Editing a minibinder against a Bacillota amidohydrolase

A tyrosine marks this site on an amidohydrolase from Bacillota, projecting from a helix beside a β-strand and offering both an aromatic ring and a hydrogen-bonding hydroxyl.

Target sequence: HLDDVDFVFGTHLASNIEVGKLGVTEGPQSASCDIFKIRVLGQGAHASTPHLGRDAVVATSNIVLELQNIVSRQIGPLDEGLISIGKIWSGTRYNVVASEGIIEGTVRAFSQETREFILEKVETIAELTAKIHGCSIEFENYDAAAPLINEKDKTLYYQEIAGQIVGEDNVIRDLEKSLGAEDFADYLAVVPGTFIKVGSKSSSKNSYPHHHNLFDIDERCLYIETQSYVDLVTKTLI

Starting binder, 72 residues: SIREIISDFLNLMLRLSEDSDESSVDAFLFIKKSKDGDELAVIIQFPDGIEYVLILSKNENVEAIRSRFDRR

Folding the sequences together gives this model.
């Protein structure tokens, strides 16, 4: 449905940037987000006869620890990636060898290559580690967001416009990357464009995180955002 | 002028922000240029799924553009 679109631009208010400033930087700016689930399948037995079972507690525990080696030892030292395991569960009773374990976590990366490498390693390591302990796995992954990567030419195109709106000294060209995901990233994966941060902080009052109910929007940032759209359209039409 | 049209978008955005959370101030701009370069299709998508479609030309009458904007 985006096959006919030539350019795409997105804006987002940024409460950590002063009103009157515009931030846009080429390259990776927001991490991808994947949510994975590993179901470890073992075989139950009475705890006094563990050799008759396939212990999912042992398998699940070892998988969690082995996954830590992906980021520390297997991705390049200059590549950026993160695995967080927020949920581990296995077992029902103290006197029963567990037949099932659950691991849920997230993967974040700033490139599609690193993202795909980490996800492949998560599944492979989980499968092989489970096999060492006589268990198998079911692996599920939910693709929540692509890495947000600003295209060079459209970033330069907008930076010139931003300089004319707010003055060259108020254009931030070296924004820090964020590990948070952005839905706009999926558009940038298929259409050239860039994602723009519009400063919304005025004094100390507007520095709260986005979605805070007490957050008051300084209308000056909305005027600057609108001027960005006006000038993008005008310059492109000419 | 195109400036006046997008100033009307600002007023619309302000009204929408009064009725919704902070996400209503984020917008995505999709641009498609005509083959001759004489026209521009501009799609502005707001977080609530509200979209505006503008067809703009170098010689476009400001009143005709405003009438498409106001039909929201």
């Amino acid at each position: 449905h985006l096959d006919d679109v030539d350019f795409v631009f997105g804006t987002h208010l940024a409460s950590n940037i002063e009103v009157g400033k515009l931030g846009v930087t080429e390259g990776p700016q927001s991490a991808s987000c994947d949510i994975f689930k590993i179901r470890v399948l073992g075989q139950g037995a009475h705890a006094s006869t563990p050799h008759l079972g396939r212990d999912a507690v042992v398998a699940t525990s070892n998988i969690v620890l082995e996954l830590q080696n992906i980021v520390s030892r297997q991705i390049g030292p200059l590549d950026e990636g993160l695995i967080s395991i927020g949920k581990i569960w296995s077992g029902t009773r103290y006197n029963v060898v567990a037949s099932e374990g659950i691991i849920e976590g997230t993967v974040r990366a700033f490139s599609q290559e690193t993202r795909e490498f980490i996800l492949e390693k998560v599944e492979t390591i989980a499968e092989l580690t489970a096999k060492i302990h006589g268990c198998s796995i079911e692996f599920e992954n939910y693709d929540a967001a692509a890495p947000l990567i600003n295209e060079k030419d459209k970033t330069l195109y907008y930076q010139e416009i931003a300089g004319q709106i707010v003055g060259e000294d108020n254009v931030i060209r070296d924004l820090e990357k964020s590990l948070g995901a952005e839905d706009f990233a999926d558009y940038l994966a298929v259409v050239p464009g860039t994602f723009i941060k519009v400063g919304s902080k005025s004094s100390s009052k507007n520095s709260y995180p986005h979605h805070h109910n007490l957050f008051d929007i300084d209308e000056r940032c909305l005027y600057i955002e609108t001027q960005s759209y006006v000038d993008l359209v005008t310059k492109t039409l000419i | 002028s195109i400036r006046e049209i997008i100033s009307d978008f600002l007023n619309l955005m302000l009204r929408l922000s009064e009725d919704s959370d902070e996400s209503s101030v984020d917008a995505f701009l999709f641009i498609k240029k005509s083959k001759d370069g004489d026209e521009l299709a501009v799609i502005i998508q707001f977080p609530d799924g509200i979209e505006y479609v503008l067809i703009l030309s170098k010689n476009e009458n400001v009143e005709a553009i405003r009438s498409r904007f106001d039909r929201r």

All structures and binding outcomes here come from computational prediction, not measurement. The binder's first strand initially pairs with the target strand running from Asp6 to Thr11, beside that tyrosine, Tyr229. Its first helix and second strand rest against the tyrosine's helix. Each mutant is made from, and compared with, the best binder so far, called the template.

1. What happens when L29N+F30L changes two neighbours in the first strand? Result: Predicted binding is weaker. In the template, binder Leu29 lies against target Tyr229 and Leu232, while binder Phe30 meets target Leu2, Val5, Val8 and Tyr187. The mutant cannot be placed reliably. A polar amide and the loss of a ring could each compromise these greasy contacts.

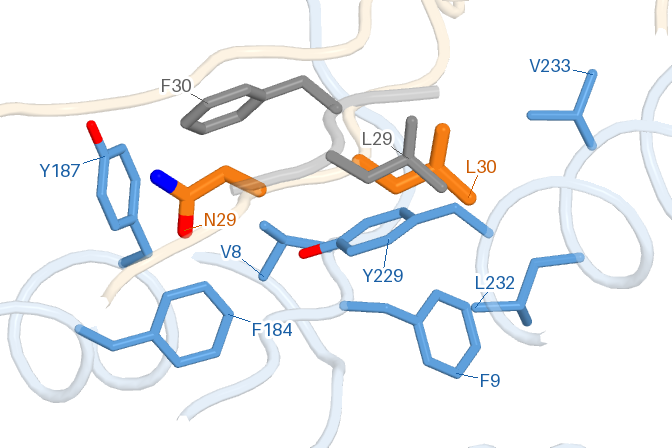
L29N+F30L near target Val8, Tyr187, Tyr229 and Leu232, with old side chains gray, new ones orange and target residues blue. Dashes in these pictures mark polar contacts in a single prediction; a bond that most other predictions lack is treated as absent in the text.

2. How does L10M+K32L, in the first helix and first strand, fare? Result: The mutant is predicted to bind more weakly. Binder Leu10 originally touches target Thr226, and binder Lys32 hydrogen-bonds to the backbone of target Asp4. A leucine side chain cannot make that bond, but the mutant's position is too uncertain to confirm a cause.

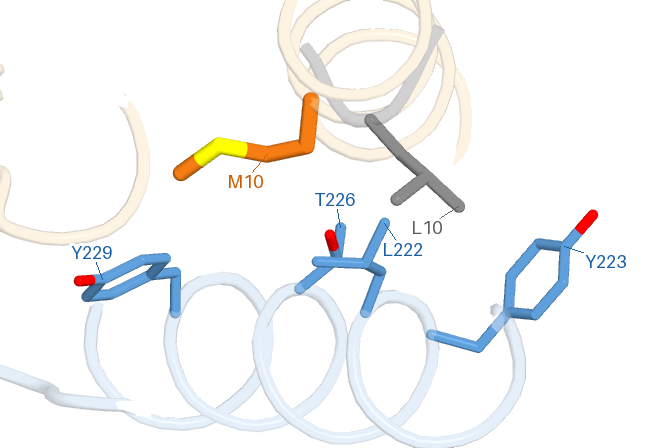
L10M, overlaid on the template's pose, near target Leu222, Thr226 and Tyr229.

3. What follows from introducing two glutamates with D26E+L56E? Result: The modelled interface deteriorates. Binder Asp26 hydrogen-bonds to target His12 and the backbone of target Leu13, while Leu56, in the binder's third strand, grazes target Val233 and Leu237. No dependable arrangement emerges for the mutant. Extra length may disturb the hydrogen bonds, or a charge may suit the nonpolar patch poorly.

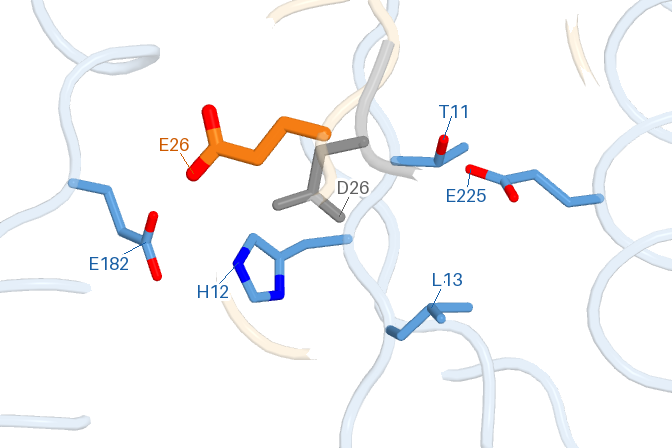
D26E beside target His12, Leu13 and Glu182.

4. How does F30D+G37I, a strand edit with a loop edit, compare? Result: Weaker binding is predicted. Binder Gly37 only brushes target Leu237, whereas binder Phe30 occupies the hydrophobic patch around target Val8. Replacing that ring with a carboxylate is a plausible cost, although the new contacts are unresolved and the isoleucine may contribute.

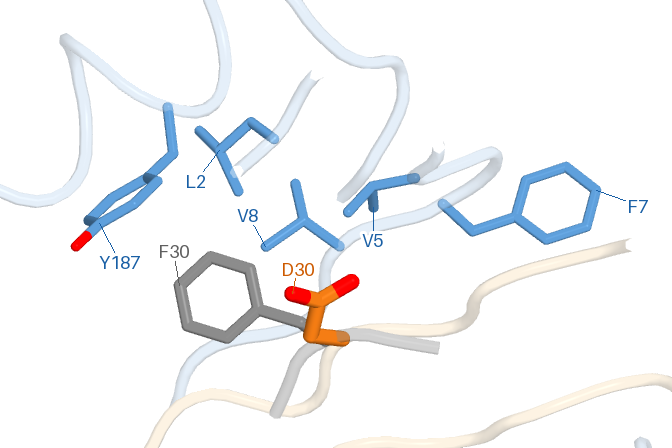
F30D among target Leu2, Val5, Val8 and Tyr187.

5. What does D26E+L29K+K33A do along the first strand and following loop? Result: Predicted binding weakens, and the mutant has no trustworthy placement. Binder Lys33 touches target Thr236 and bonds through its backbone to target Asp6, a bond alanine could keep. Charge in place of binder Leu29, beside target Tyr229 and Leu232, seems a likelier problem, but is not tested alone.

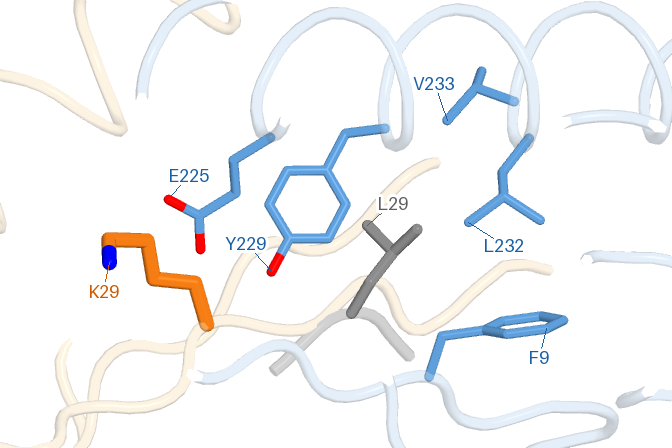
L29K, superimposed on the template's pose, near target Phe9, Tyr229 and Leu232.

6. Where does E22A+D26E+I31V leave the design? Result: Predicted binding is essentially unchanged, and the template stays. In a binder loop, Ala22 meets target Asp218, where Glu22 skimmed target His212. Binder Glu26 loses the aspartate's hydrogen bonds and approaches the like charge of target Glu182. Binder Val31 keeps the strand pairing and target Phe7 but loses target Phe9. A new backbone bond between binder Val25 and target Leu13 may help offset these losses.

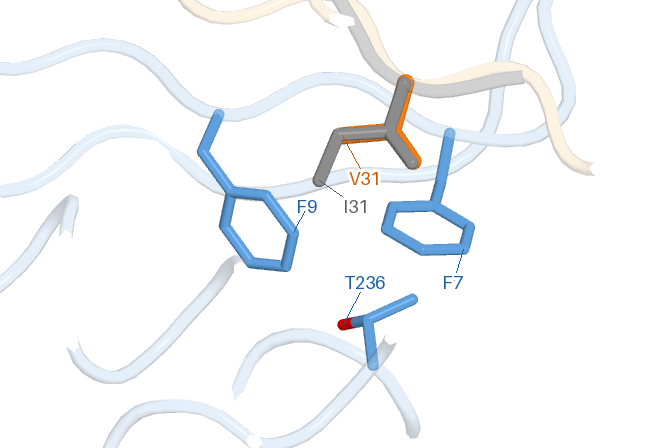
I31V beside target Phe7, Phe9 and Thr236.

7. What is the effect of the aromatic edits L10F+F28Y? Result: The mutant is predicted to bind more tightly and becomes the template. Binder Tyr28 rests against target Phe184 and Tyr187, as phenylalanine did, while binder Phe10 touches target Thr226 less than leucine did. Elsewhere, binder Glu22 reaches target Leu13, and the backbone of binder Ala27 gains a hydrogen bond to target Thr11. The edited residues' own contacts do not explain the gain.

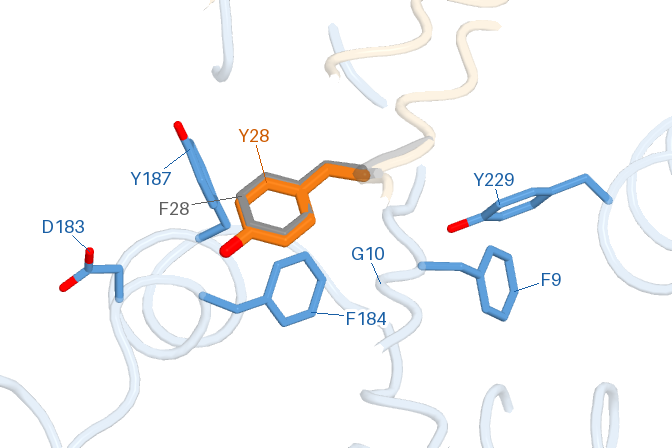
F28Y near target Asp183, Phe184 and Tyr187.

8. How does the binder respond to R3K+F10Y+I31T? Result: Predicted binding is much weaker, with no reliable placement. In the template, binder Arg3 has no steady partner and binder Phe10 makes little contact, but binder Ile31 sits against target Phe7 and Phe9. Threonine keeps isoleucine's branching while adding polarity, which may suit those rings poorly. The other edits could share responsibility.

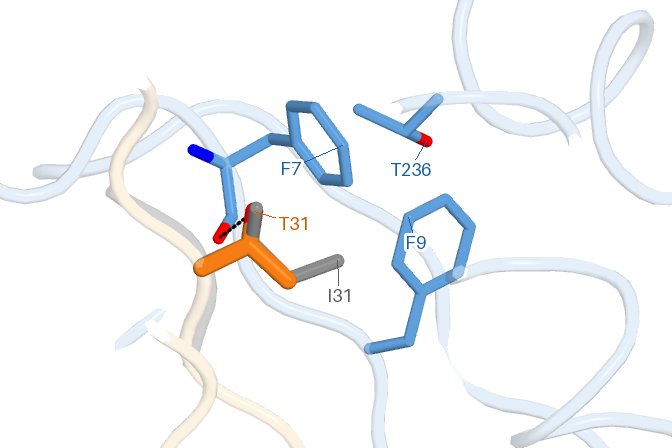
I31T beside target Phe7, Phe9 and Thr236.

9. What comes of V25A+L40M, in a loop and the second strand? Result: The modelled interface deteriorates. Binder Met40 adds target Val233 to leucine's contacts with target Thr236 and Leu237. However, binder Ala25 gives up valine's hold on target Leu13 and Leu222, and binder Glu22 loses target Leu13 and Ser200. The losses around this loop may outweigh the added packing.

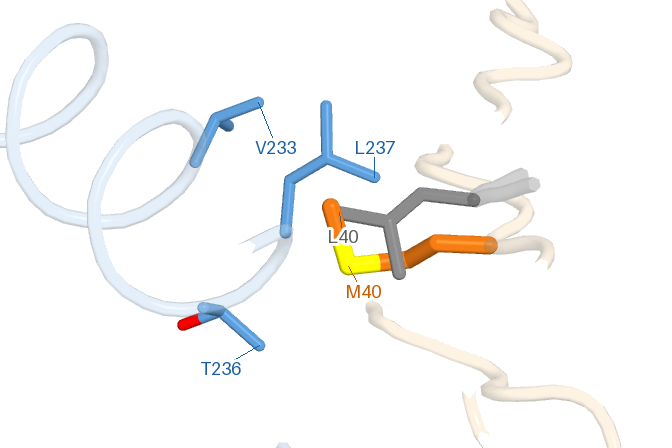
L40M near target Val233, Thr236 and Leu237.

10. What if F10L+F30S restores the helix leucine and puts serine in the strand? Result: This mutant is predicted to bind more weakly. Either residue at binder position 10 only skims target Thr226. Binder Ser30 retains target Val5 but loses target Leu2, Val8 and Tyr187, pointing to the missing ring as the probable cost. Binder Glu22 also loses contacts.

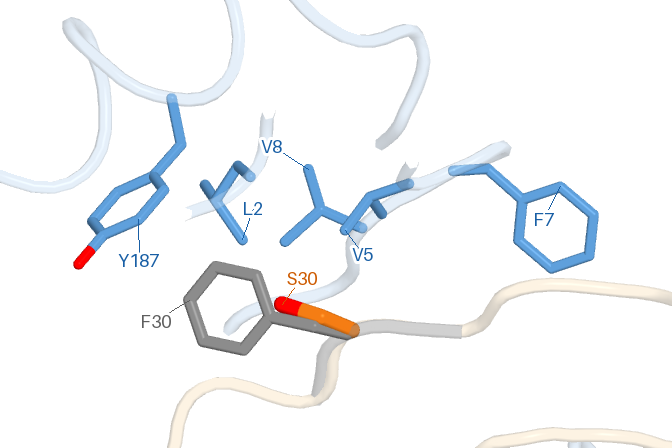
F30S among target Leu2, Val5, Val8 and Tyr187.

11. How do glycine and asparagine fare in V25G+L40N? Result: Predicted binding is stronger, and both edits enter the template. Binder Gly25 only brushes valine's former partners, and binder Asn40 keeps target Leu237 but loses target Thr236. The binder shifts, however, bringing its Phe10 onto target Val230 and Val233 and its Ile2 onto target Ile238. Glycine's backbone freedom, which alanine lacks, may allow this repositioning, though neither edit is isolated.

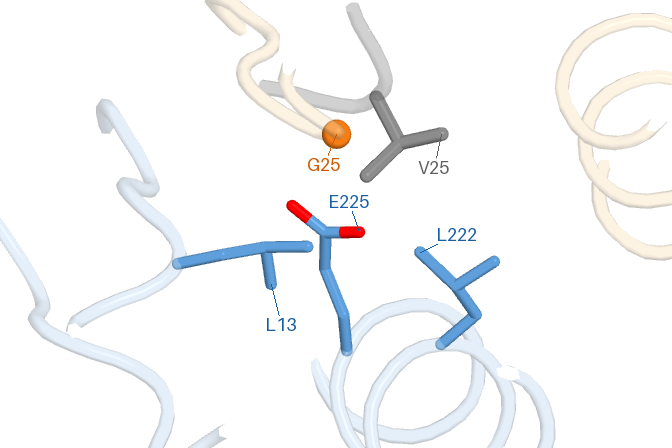
V25G near target Leu13, Leu222 and Glu225.

12. What does I6A+A27Y+K32H do across the first helix and strand? Result: The modelled interface deteriorates sharply. Binder Tyr27 keeps alanine's contacts and adds target Glu225, while binder His32 gains hydrogen bonds to target Asp4 and Asp6. Yet binder Ala6 largely loses isoleucine's packing against target Val230, Val233 and Thr234, and binder Phe10 leaves target Tyr229 and Val233. The added polar contacts apparently cannot replace hydrophobic packing between the helices.

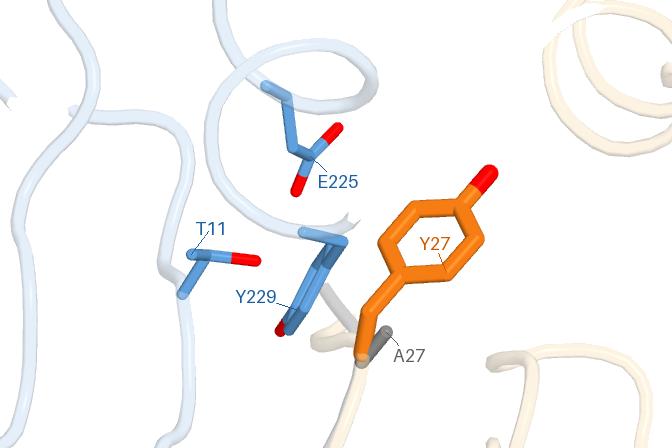
A27Y beside target Thr11, Glu225 and Tyr229.

13. What happens when F30S+N40W removes a ring from one strand and adds one to another? Result: Far weaker binding is predicted, and the mutant's position is uncertain. Serine again replaces the binder ring that spans target Leu2, Val5, Val8 and Tyr187. Tryptophan may also be too bulky where binder Asn40 meets target Leu237.

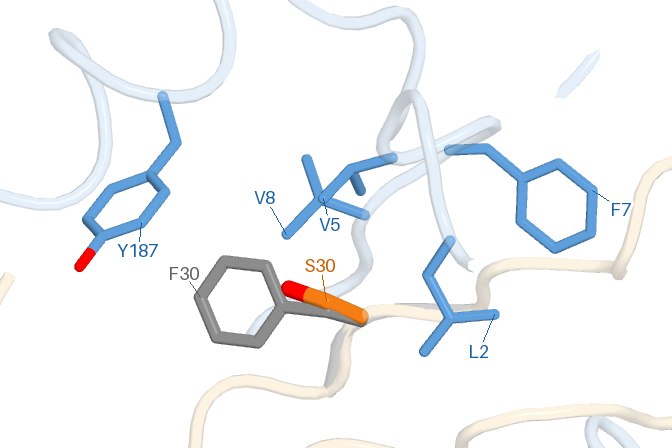
F30S with target Leu2, Val5, Phe7, Val8 and Tyr187.

14. How does F10Y+E18L, both in the first helix, compare? Result: Predicted binding is weaker. Binder Leu18 removes the like-charge pairing of Glu18 with target Glu219 but makes little contact itself. Binder Tyr10 keeps target Val230 while trading target Tyr229 and Val233 for Thr226 and Gln227. Its hydroxyl may draw the ring toward more polar surroundings.

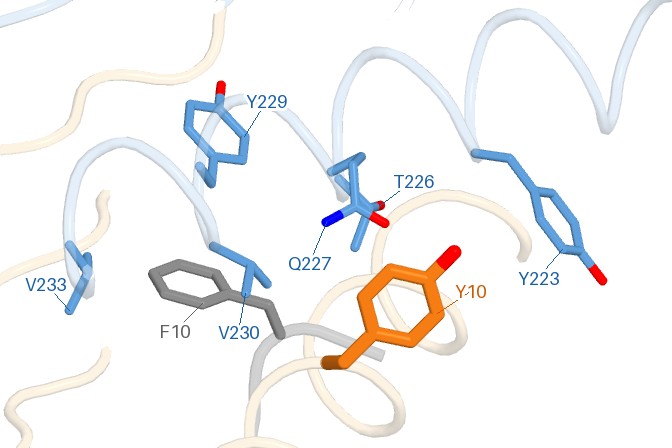
F10Y near target Thr226, Gln227, Tyr229 and Val233.

15. What follows when G25D+V42L enlarges a loop residue and a second-strand residue? Result: The mutant is predicted to bind much more weakly. Both residues gain contacts: binder Asp25 engages target His12 and Leu13, and binder Leu42 reaches target Leu237 as well as Val233. However, binder Asp26 loses its bond to target Leu13 and nears target Glu182, while binder Leu29 and Ile31 lose target Phe9 and Val233, respectively. The larger residues may unsettle the first strand.

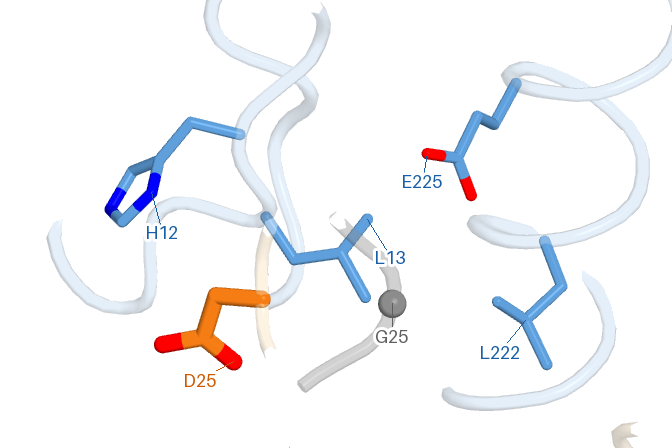
G25D beside target His12, Leu13 and Glu225.

16. What is the effect of I6L+L12E+E18Y along the first helix? Result: The modelled interface improves, and all three edits are carried forward. Binder Tyr18 replaces an acid near target Glu219, lies against target Leu13 and Ile217, and hydrogen-bonds to target Glu225. Binder Leu6 retains only target Val233, position 12 still has no steady partner, and binder Arg3 gains target Gln227 and Val230. Tyrosine seems the likeliest contributor, offering contacts that leucine there did not, but it is not tested alone.

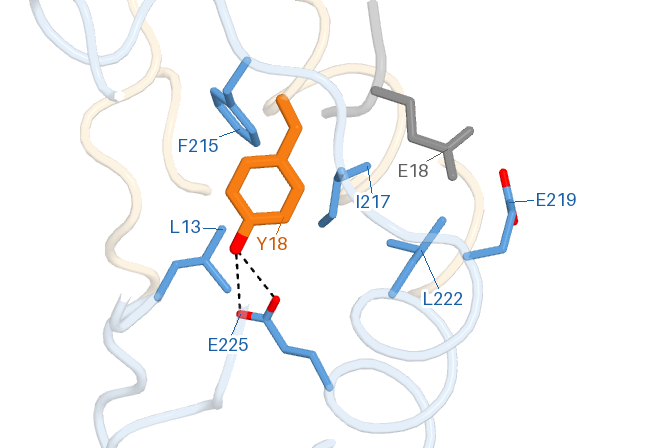
E18Y among target Leu13, Ile217, Glu219 and Glu225.

17. What comes of L29N+R71A, in the first strand and near the chain's end? Result: Predicted binding is much weaker. Binder Asn29 keeps its backbone bond to target Phe9 and still touches target Tyr229, but loses leucine's packing against target Phe9, Leu232 and Val233. Binder position 71 makes no steady contact in either form, so lost hydrophobic packing is the probable cause.

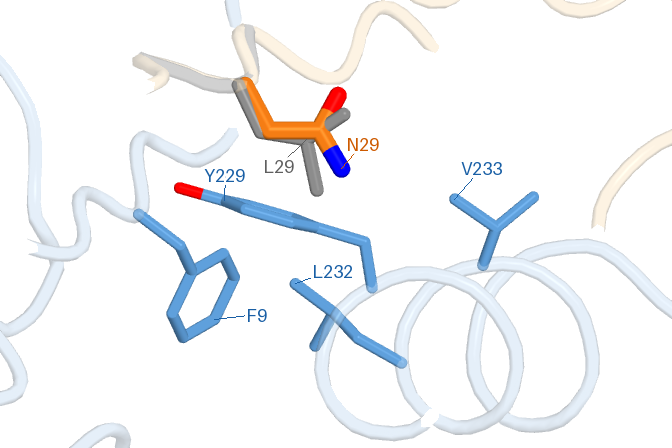
L29N among target Phe9, Tyr229, Leu232 and Val233.

The best design is mutant 16, which carries I6L+L10F+L12E+E18Y+V25G+F28Y+L40N and is predicted to bind far more tightly than the start, with a confidently modelled interface.

Final sequence: SIREILSDFFNEMLRLSYDSDESSGDAYLFIKKSKDGDENAVIIQFPDGIEYVLILSKNENVEAIRSRFDRR

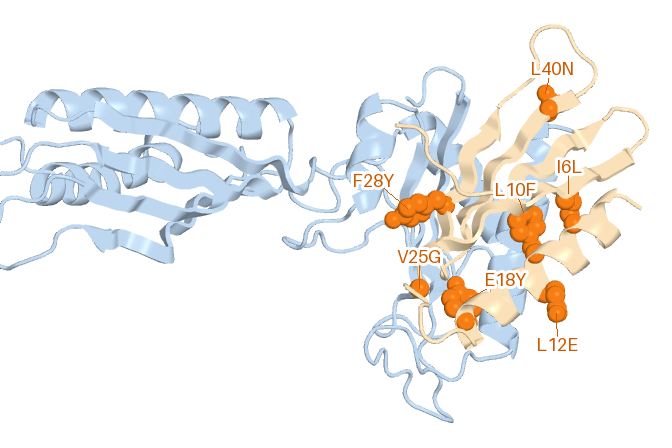
The final complex, with the target pale blue, the binder pale orange and side chains that differ from the start as orange spheres.

For this target, the predictions favor a binder strand that pairs with the target's backbone and carries aromatic or hydrophobic side chains on both faces. On one face, binder Tyr28 meets target Phe184 and Tyr187, and binder Phe30 covers the patch around target Val8. On the other, binder Leu29 and Ile31 fit between target Phe9 and the helix bearing Tyr229. Binder Asp26 adds a hydrogen bond to target His12.

They also favor a binder helix with Leu6 and Phe10 against target Val233, and Tyr18 combining packing with a hydrogen bond to target Glu225. Flexible Gly25 and compact Asn40 in the binder accompany this arrangement. Because the edits came in groups, these individual preferences remain inferences.

The predictions disfavor mutants with polar or charged residues at binder positions 29 to 31, alanine at 6, tyrosine at 10, or added bulk at 25, 40 and 42 in the shifted arrangement. New contacts at an edited residue count for little in these models when the hydrophobic packing elsewhere is lost.